# Side-chain replacements in an antibody Fv against a DUF465 protein

The target was a DUF465 domain-containing protein from an unclassified Nitrospirota bacterium, possibly one domain of a longer chain. Its site was largely helical, mixing acidic, basic and hydrophobic side chains, with a loop at one edge.

Target sequence: MIHADLIDLHLRSWRNSMVNEKGLYDRLKSENEDFKKWARLHHEIESRLSDLKRLKFMSSEEDLERKKLQKQKLIAKDHMQYIIDRYKKK

Starting Fv: VH: QVQLVESGGGLVKPGGSLRLSCAASGFTLIISRITWIRQAPGQGLEWVSYINVAIGIIYYADSVKGRFTISRDNAKNSLFLQMNSLRVEDTAVYYCARVLPGSPDNVWGQGTTVTVSS VL: DIQMTQSPSSLSASVGDRVTITCRASQSIEDALNWYQQKPGKAPKLLIYAADNLQSGVPSRFSGSGSGTDFTLTISSLQPEDFATYYCQQLRSSPHATFGQGTRLEIK

In silico complex, binder last:
């Protein structure tokens, strides 16, 4: 299992790279249905993780949920990056 | 726009079965927590069953254990409540709701009415 | 399950009154409590989340307080549209849907 700090660092770096390629990101969100689906899931997961960070308490259920969502966020990012890489090679 | 819509309510005799649907739109079911909640005529809110889809946890209220089963269809972005061996005391409006701890995120469907009567 | 007990079960009040409804949990739920308003034929509407946070679009005459086991919903100056039934809900542990039995607020 990837350590949560390492996952967070990878996701921040990836997010910064996506800002630098905003035009391609926006085009893929509108043109590619698979990319759009993964981007929506990634956004929903970020929102839920933000809510979990704001909790004054975290039950064992929320802690397990947080760990599962971090992994799913990484998976969504990897799918989006794969699609980006294939688009660039065209 | 986040929305939940219940359907499948109706009139059924004691001992019968009914299957309720909860269709989600505007959000992804596989990372959601959904609760079935019922309200008998003139009565309060009573939870019936709960699913945390992200981690695969399911609970049932004692009053329905063994008779009610949650299932889901990810392709339809929907949950189902299969209700077997129905009793008169199961008569209620049934809601599905997404309620998240510590969050303003709170979505209820309009409810679907189940009437169990001989 | 964590049990939630509301007081009073019903209450008569006049427009302009200050109204207080309480909810007690059978064990500490920290601040994990929602308050709802429900009118006949409608789904419950969220008023307060996490004990004291006002939901967007809810009038500021509504407020919540408390933590641990004792919680209060206050309506500072009752309006005609506030006649409804009110419910508390604990969200500290699963299932996150245990409700109080409700408080019916009626016109005097």
């Amino acid at each position: 299992m990837i350590h949560a700090d390492l996952i967070d660092l990878h996701l921040r770096s990836w997010r910064n790279s996506m800002v630098n390629e905003k035009g391609l990101y926006d085009r893929l969100k509108s043109e590619n249905e698979d990319f759009k689906k993964w981007a929506r899931l990634h956004h929903e997961i970020e929102s839920r993780l933000s809510d979990l960070k704001r909790l004054k308490f975290m039950s064992s259920e929320e802690d397990l949920e947080r760990k599962k969502l971090q992994k799913q966020k990484l998976i969504a990012k990897d799918h989006m990056q794969y699609i980006i890489d294939r688009y660039k090679k065209k | 726009q986040v929305q939940l819509v219940e359907s499948g309510g109706g009139l059924v005799k004691p001992g019968g079965s009914l299957r309720l649907s909860c269709a989600a739109s505007g959000f992804t079911l596989i990372i959601s927590r959904i609760t079935w909640i019922r309200q008998a005529p003139g009565q309060g809110l009573e939870w019936v069953s709960y699913i945390n889809v992200a981690i695969g946890i399911i609970y049932y209220a004692d009053s329905v254990k063994g008779r009610f089963t949650i299932s889901r269809d990810n392709a339809k972005n929907s949950l189902f409540l299969q209700m077997n061996s129905l009793r008169v005391e199961d008569t209620a409006v049934y809601y599905c709701a997404r309620v998240l701890p510590g969050s303003p995120d709170n979505v209820w469907g309009q409810g679907t009415t189940v009437t169990v009567s001989s | 399950d964590i049990q939630m007990t509301q007081s009073p079960s019903s209450l008569s009040a006049s427009v302009g009154d200050r109204v207080t409804i309480t909810c007690r949990a059978s064990q500490s739920i920290e601040d994990a409590l929602n308050w709802y308003q429900q009118k006949p034929g409608k789904a419950p509407k969220l008023l307060i989340y996490a004990a004291d946070n006002l939901q967007s679009g809810v009038p500021s005459r509504f407020s919540g307080s408390g933590s641990g086991t004792d919680f209060t919903l206050t309506i500072s100056s009752l309006q005609p549209e506030d006649f409804a039934t009110y419910y508390c809900q604990q969200l500290r542990s699963s299932p996150h849907a245990t409700f109080g039995q409700g408080t019916r607020l009626e016109i005097k």

All structures and binding effects described here were predicted by computation, not measured in a laboratory. Numbering runs sequentially along each chain, without an antibody numbering scheme. Each round was compared with the parent, the best design up to that point.

## Round 1: light-chain D31E/R92F

Light-chain D31 formed a salt bridge with target K56, and R92 packed against target F57. The variant was expected to be a weaker binder. E31 kept the bridge, but F92 found no stable contact, a loss that new heavy-chain contacts apparently did not offset.

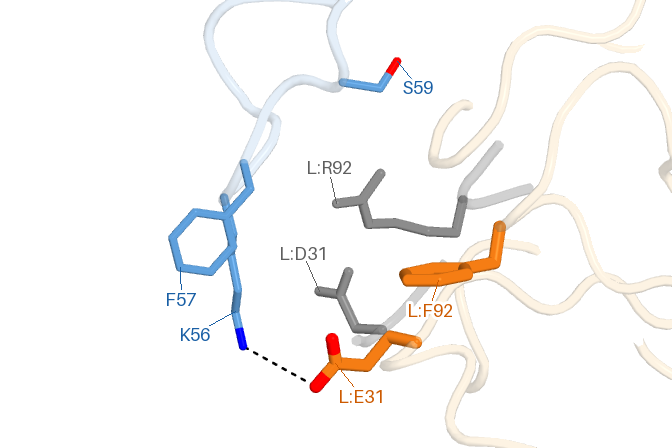
Light-chain D31E/R92F near target K56, F57 and S59, with old side chains gray, new ones orange and target residues blue. Each close-up shows one of several predicted models, with close polar atoms joined by dashes; some don't hold up in repeat predictions, and the text doesn't count them.

## Round 2: heavy-chain T28M/L100I and light-chain A32L

Heavy-chain T28 lay against target L41 and hydrogen-bonded to E44 through both side chain and backbone. Heavy-chain L100 rested on target R48, while light-chain A32 had no steady partner. The replacements were predicted to diminish binding. M28, lacking a hydroxyl, kept only the backbone bond, I100 merely grazed the target, and heavy-chain S103 lost its hydrogen bond to target D51. Any of these losses could have contributed.

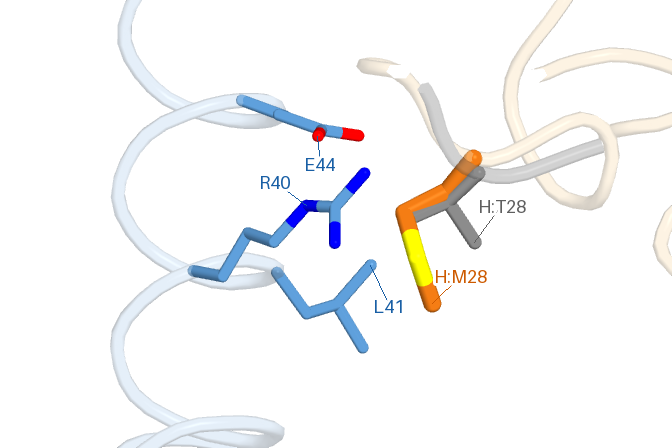
Heavy-chain T28M near target R40, L41 and E44.

## Round 3: heavy-chain R33I/I57T/P101K

R33 formed salt bridges with target E61, E62 and E65 but sat near the like-charged R48. I57 packed against target E61, and P101 only brushed the target. This variant came out ahead in the prediction and became the parent. I33 gave up the bridges and the repulsion, and T57 hydrogen-bonded to target E61. K101 lay along target L55 and E62, paired with the E62 carboxylate and bonded to the F57 backbone. The positive charge was probably better placed there, although no replacement was tested alone.

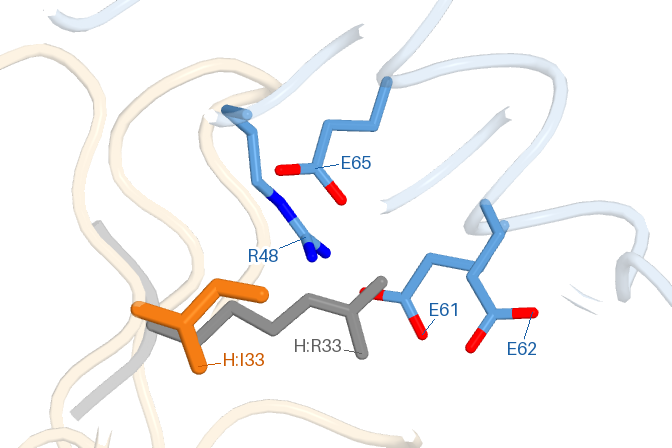
Heavy-chain R33I near target R48, E61, E62 and E65.

## Round 4: heavy-chain G26R/T28E/I31K

G26 skimmed target E44, T28 hydrogen-bonded to it, and I31 nestled against target L41, E44, I45 and L69. By the model, the variant was far less likely to bind. It could not be placed reliably on the target. Plausibly, K31 brought charge into a hydrophobic patch while E28 repelled target E44.

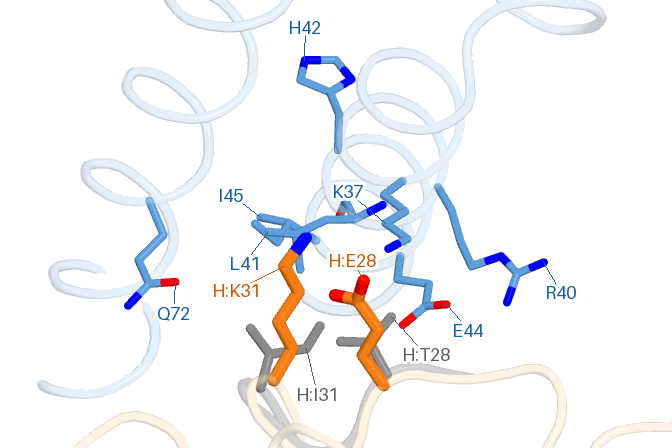
Heavy-chain I31K/T28E, overlaid on the parent's pose, near target K37, R40, L41, H42, E44, I45 and Q72.

## Round 5: heavy-chain Y50R/L100F and light-chain Q55E

Heavy-chain Y50 hydrogen-bonded to target E61, and L100 leaned on target R48. Light-chain Q55 made no lasting contact. Together the replacements were predicted to boost binding, and all were carried forward. R50 formed a salt bridge with target E61, and F100 packed against R48, where an aromatic ring could offer a cation–π interaction. Either might explain the gain, whereas light-chain E55 remained out of contact.

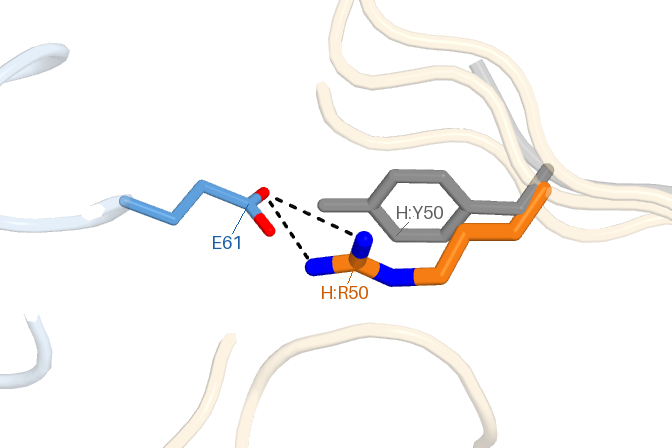
Heavy-chain Y50R near target E61.

## Round 6: heavy-chain Y59F/F100I

Y59 lightly touched target E61, and F100 covered target R48. The pair came out behind in the prediction. F59 had no persistent contact, and I100 again only grazed R48, suggesting that a β-branched side chain reached this arginine poorly.

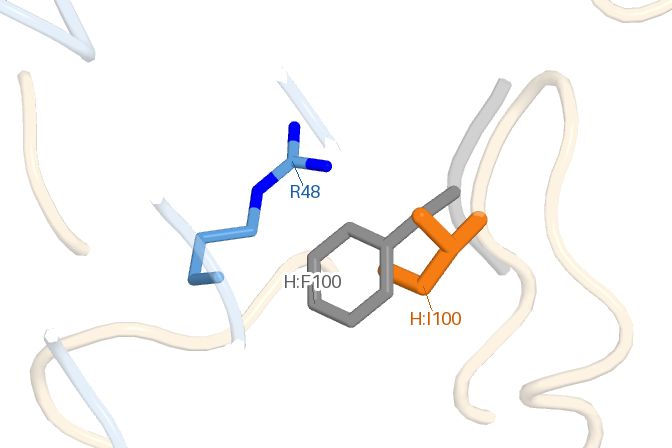
Heavy-chain F100I near target R48.

## Round 7: heavy-chain K101A/S103D

K101 engaged target L55, F57 and E62, while S103 hydrogen-bonded to target D51. A much weaker binder was expected from this variant. A101 lost the lysine's contacts, and D103 set a carboxylate beside target D51, probably exchanging attraction for repulsion. The salt bridge from light-chain D31 to target K56 also disappeared.

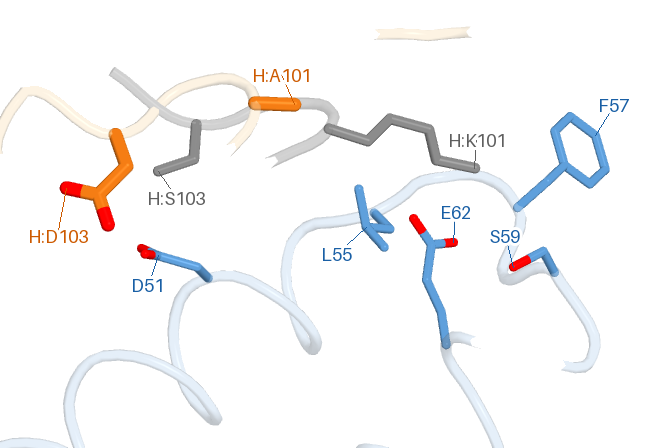
Heavy-chain K101A/S103D near target D51, L55, F57, S59 and E62.

## Round 8: heavy-chain R50Y/I55D/K101L

R50 and K101 paired with target E61 and E62, respectively, and I55 packed across target E61, L64, E65 and K68. The replacements were predicted to diminish binding sharply, and no dependable complex emerged. Removing positive charges while adding an aspartate between glutamates probably made this acidic surface hard to approach.

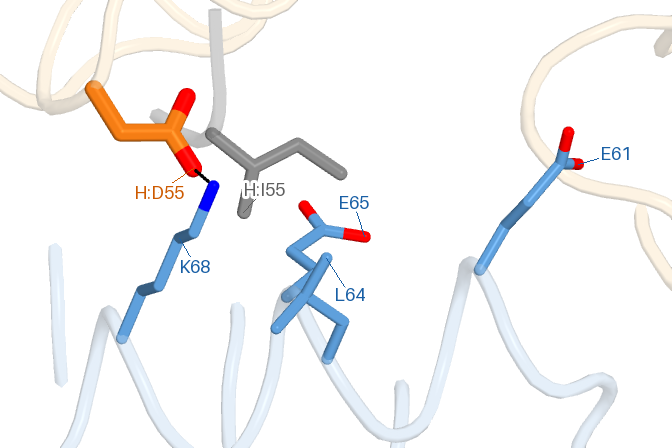
Heavy-chain I55D near target E61, L64, E65 and K68.

## Round 9: heavy-chain T28Y/K101Y and light-chain E30W

Heavy-chain T28 contacted target L41 and E44, K101 spanned target L55, F57 and E62, and light-chain E30 rested on target F57. The variant came out about level in the prediction, so the parent was retained. Y28 lost the side-chain bond to target E44 but bonded to the K37 backbone and packed against R40 and L41. Y101 kept only target L55, and light-chain W30 stayed on F57. Added aromatic surface may have balanced the lost polar contacts.

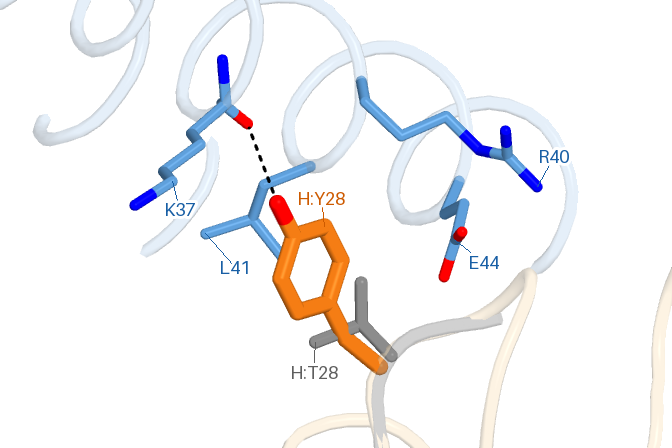
Heavy-chain T28Y near target K37, R40, L41 and E44.

## Round 10: heavy-chain F27N/R50F/G102D

F27 and G102 made glancing contact with target E44 and L55, respectively, while R50 paired with target E61. The model rated this variant far less likely to bind and gave it no trustworthy placement. F50 could not form a salt bridge, and D102 may have strained its loop or repelled nearby target D51.

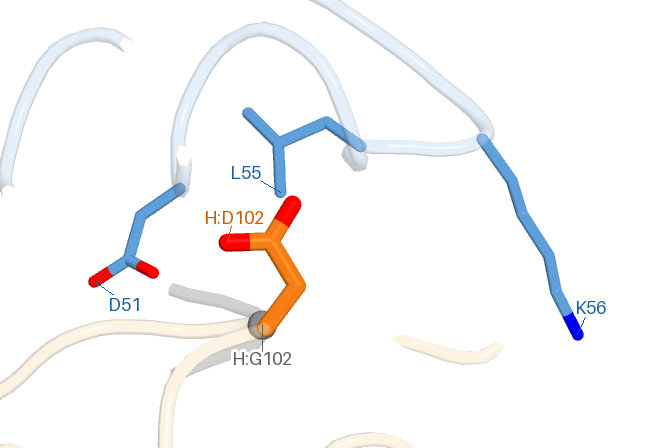
Heavy-chain G102D, overlaid on the parent's pose, near target D51, L55 and K56.

## Round 11: heavy-chain I30S/A54T

I30 just reached target L41, and the backbone of A54 hydrogen-bonded to target K68. The variant was expected to be a stronger binder and became the parent. S30 made no steady contact, while T54 packed against target E65 and L69 in place of the backbone bond. The larger threonine probably filled space against the helix, although the serine's effect could not be separated.

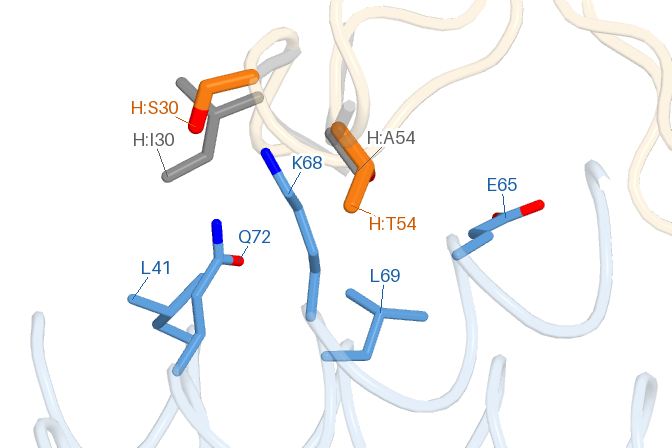
Heavy-chain A54T/I30S near target L41, E65, K68, L69 and Q72.

## Round 12: heavy-chain N52G/T54N/K101D

N52 hydrogen-bonded to target E61 and E65, T54 lay on target E65 and L69, and K101 paired with target E62. This combination came out far behind in the prediction, with no well-defined binding orientation. Glycine had no side chain to donate hydrogen bonds, and D101 would probably have repelled target E62.

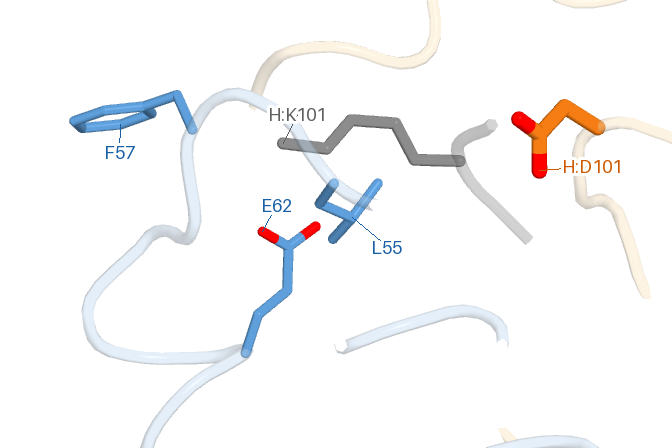
Heavy-chain K101D, overlaid on the parent's pose, near target L55, F57 and E62.

## Round 13: heavy-chain I31L/R98P/F100L

I31 sat against target L41, E44, I45 and L69, R98 brushed target E44, and F100 lay over target R48. The replacements were predicted to diminish binding greatly. L31 no longer reached target L69, P98 made no stable contact, and heavy-chain N52 lost its bond to target E65. L100 still packed against R48. These modest changes did not fully explain the drop, and proline may have distorted the base of CDR-H3.

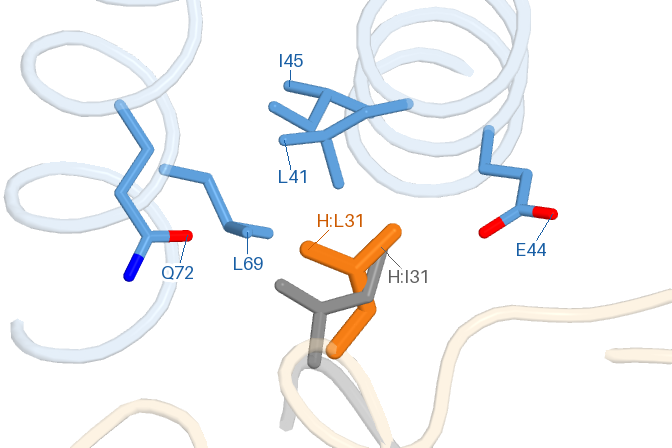
Heavy-chain I31L near target L41, E44, I45, L69 and Q72.

## Round 14: heavy-chain N52D/Y59H

In this parent, both N52 and Y59 hydrogen-bonded to target E61, and N52 also bonded to E65. The variant was expected to be a much weaker binder. D52 placed a negative charge near target E65, and the shorter H59 only skimmed E61. The glutamates had apparently lost well-positioned hydrogen-bond donors.

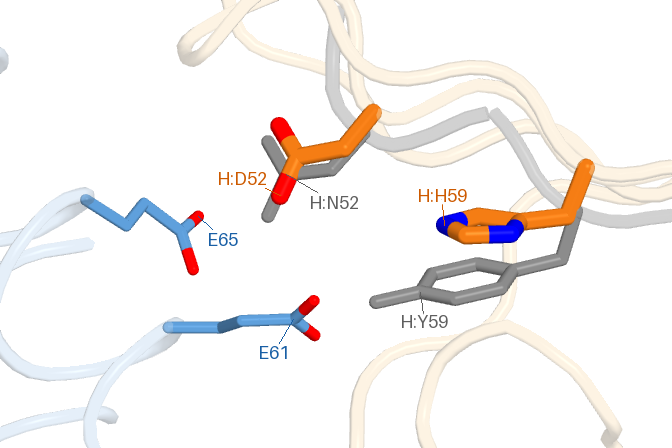
Heavy-chain N52D/Y59H near target E61 and E65.

## Round 15: heavy-chain F27Y/I33Y/G102D

Each original residue touched the target only lightly: F27 at E44, I33 at R48 and E65, and G102 at L55. Binding was far less likely by the model, which settled on no reliable arrangement. Y33 may have crowded the interface. G102D had also accompanied the large decline in round 10 but was never isolated.

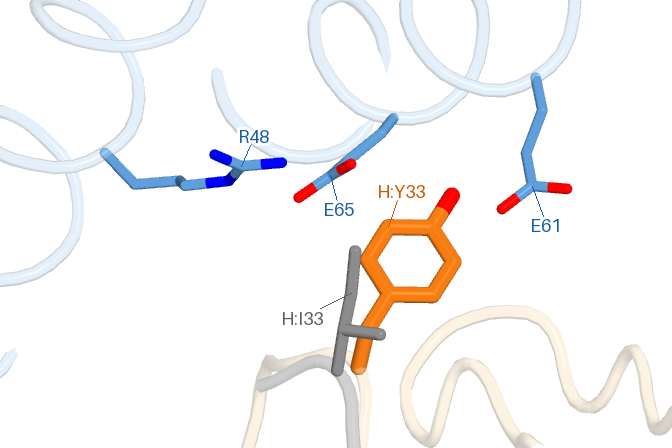
Heavy-chain I33Y, overlaid on the parent's pose, near target R48, E61 and E65.

## Round 16: heavy-chain F27Y/I31M and light-chain E30L

Heavy-chain F27 grazed target E44, I31 packed against target L41, E44, I45 and L69, and light-chain E30 leaned on target F57. The variant came out far behind in the prediction. Y27 remained peripheral and light-chain L30 kept F57, but M31 exchanged target L41 and L69 for R48. Heavy-chain N52 also lost its bond to target E61. Methionine probably fitted the hydrophobic patch less well than isoleucine.

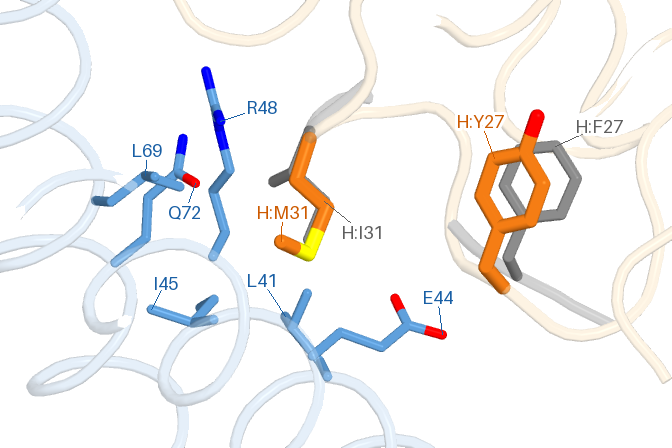
Heavy-chain I31M/F27Y near target L41, E44, I45, R48, L69 and Q72.

## The final design and the target's preferences

The best design came from round 11 and carried heavy-chain I30S/R33I/Y50R/A54T/I57T/L100F/P101K and light-chain Q55E. It was expected to be a far stronger binder than the starting Fv, and its interface was modelled with confidence.

Final Fv: VH: QVQLVESGGGLVKPGGSLRLSCAASGFTLSISIITWIRQAPGQGLEWVSRINVTIGTIYYADSVKGRFTISRDNAKNSLFLQMNSLRVEDTAVYYCARVFKGSPDNVWGQGTTVTVSS VL: DIQMTQSPSSLSASVGDRVTITCRASQSIEDALNWYQQKPGKAPKLLIYAADNLESGVPSRFSGSGSGTDFTLTISSLQPEDFATYYCQQLRSSPHATFGQGTRLEIK

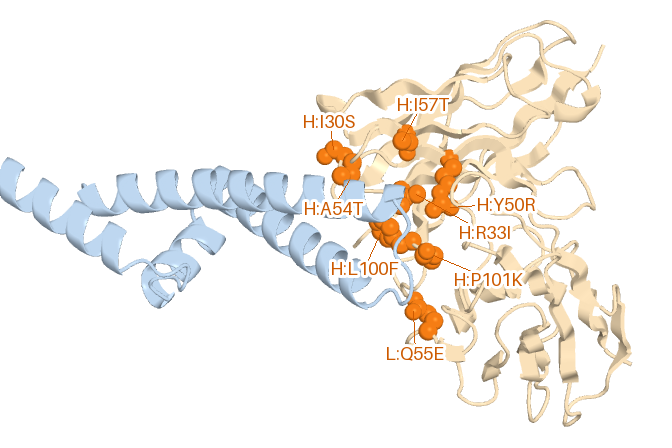
The whole final complex, with the target pale blue, the binder pale orange and side chains differing from the start as orange spheres.

The heavy chain carried most of the interface, with light-chain E30 resting on target F57. Because replacements came in groups, each preference was an inference. For packing, the predictions favored isoleucine at heavy-chain 31 against target L41, I45 and L69, threonine at 54 and isoleucine at 55 along the target helix bearing E65, and phenylalanine at 100 over target R48.

Facing the target's acidic residues, they favored hydrogen-bond donors and well-placed positive charge: heavy-chain T28 at E44, N52 and Y59 at E61, S103 at D51, and K101 at E62. Heavy-chain R50 entered with a predicted gain, although its salt bridge was not among the final contacts. Tyrosines at heavy-chain 28 and 101 were tolerated together, alongside light-chain W30.

The predictions argued against isoleucine at heavy-chain 100 and against altering heavy-chain I31. Most consistently, they disfavored new carboxylates near the target's acidic residues: every variant with one at heavy-chain 28, 52, 55, 101, 102 or 103 fell far behind its parent.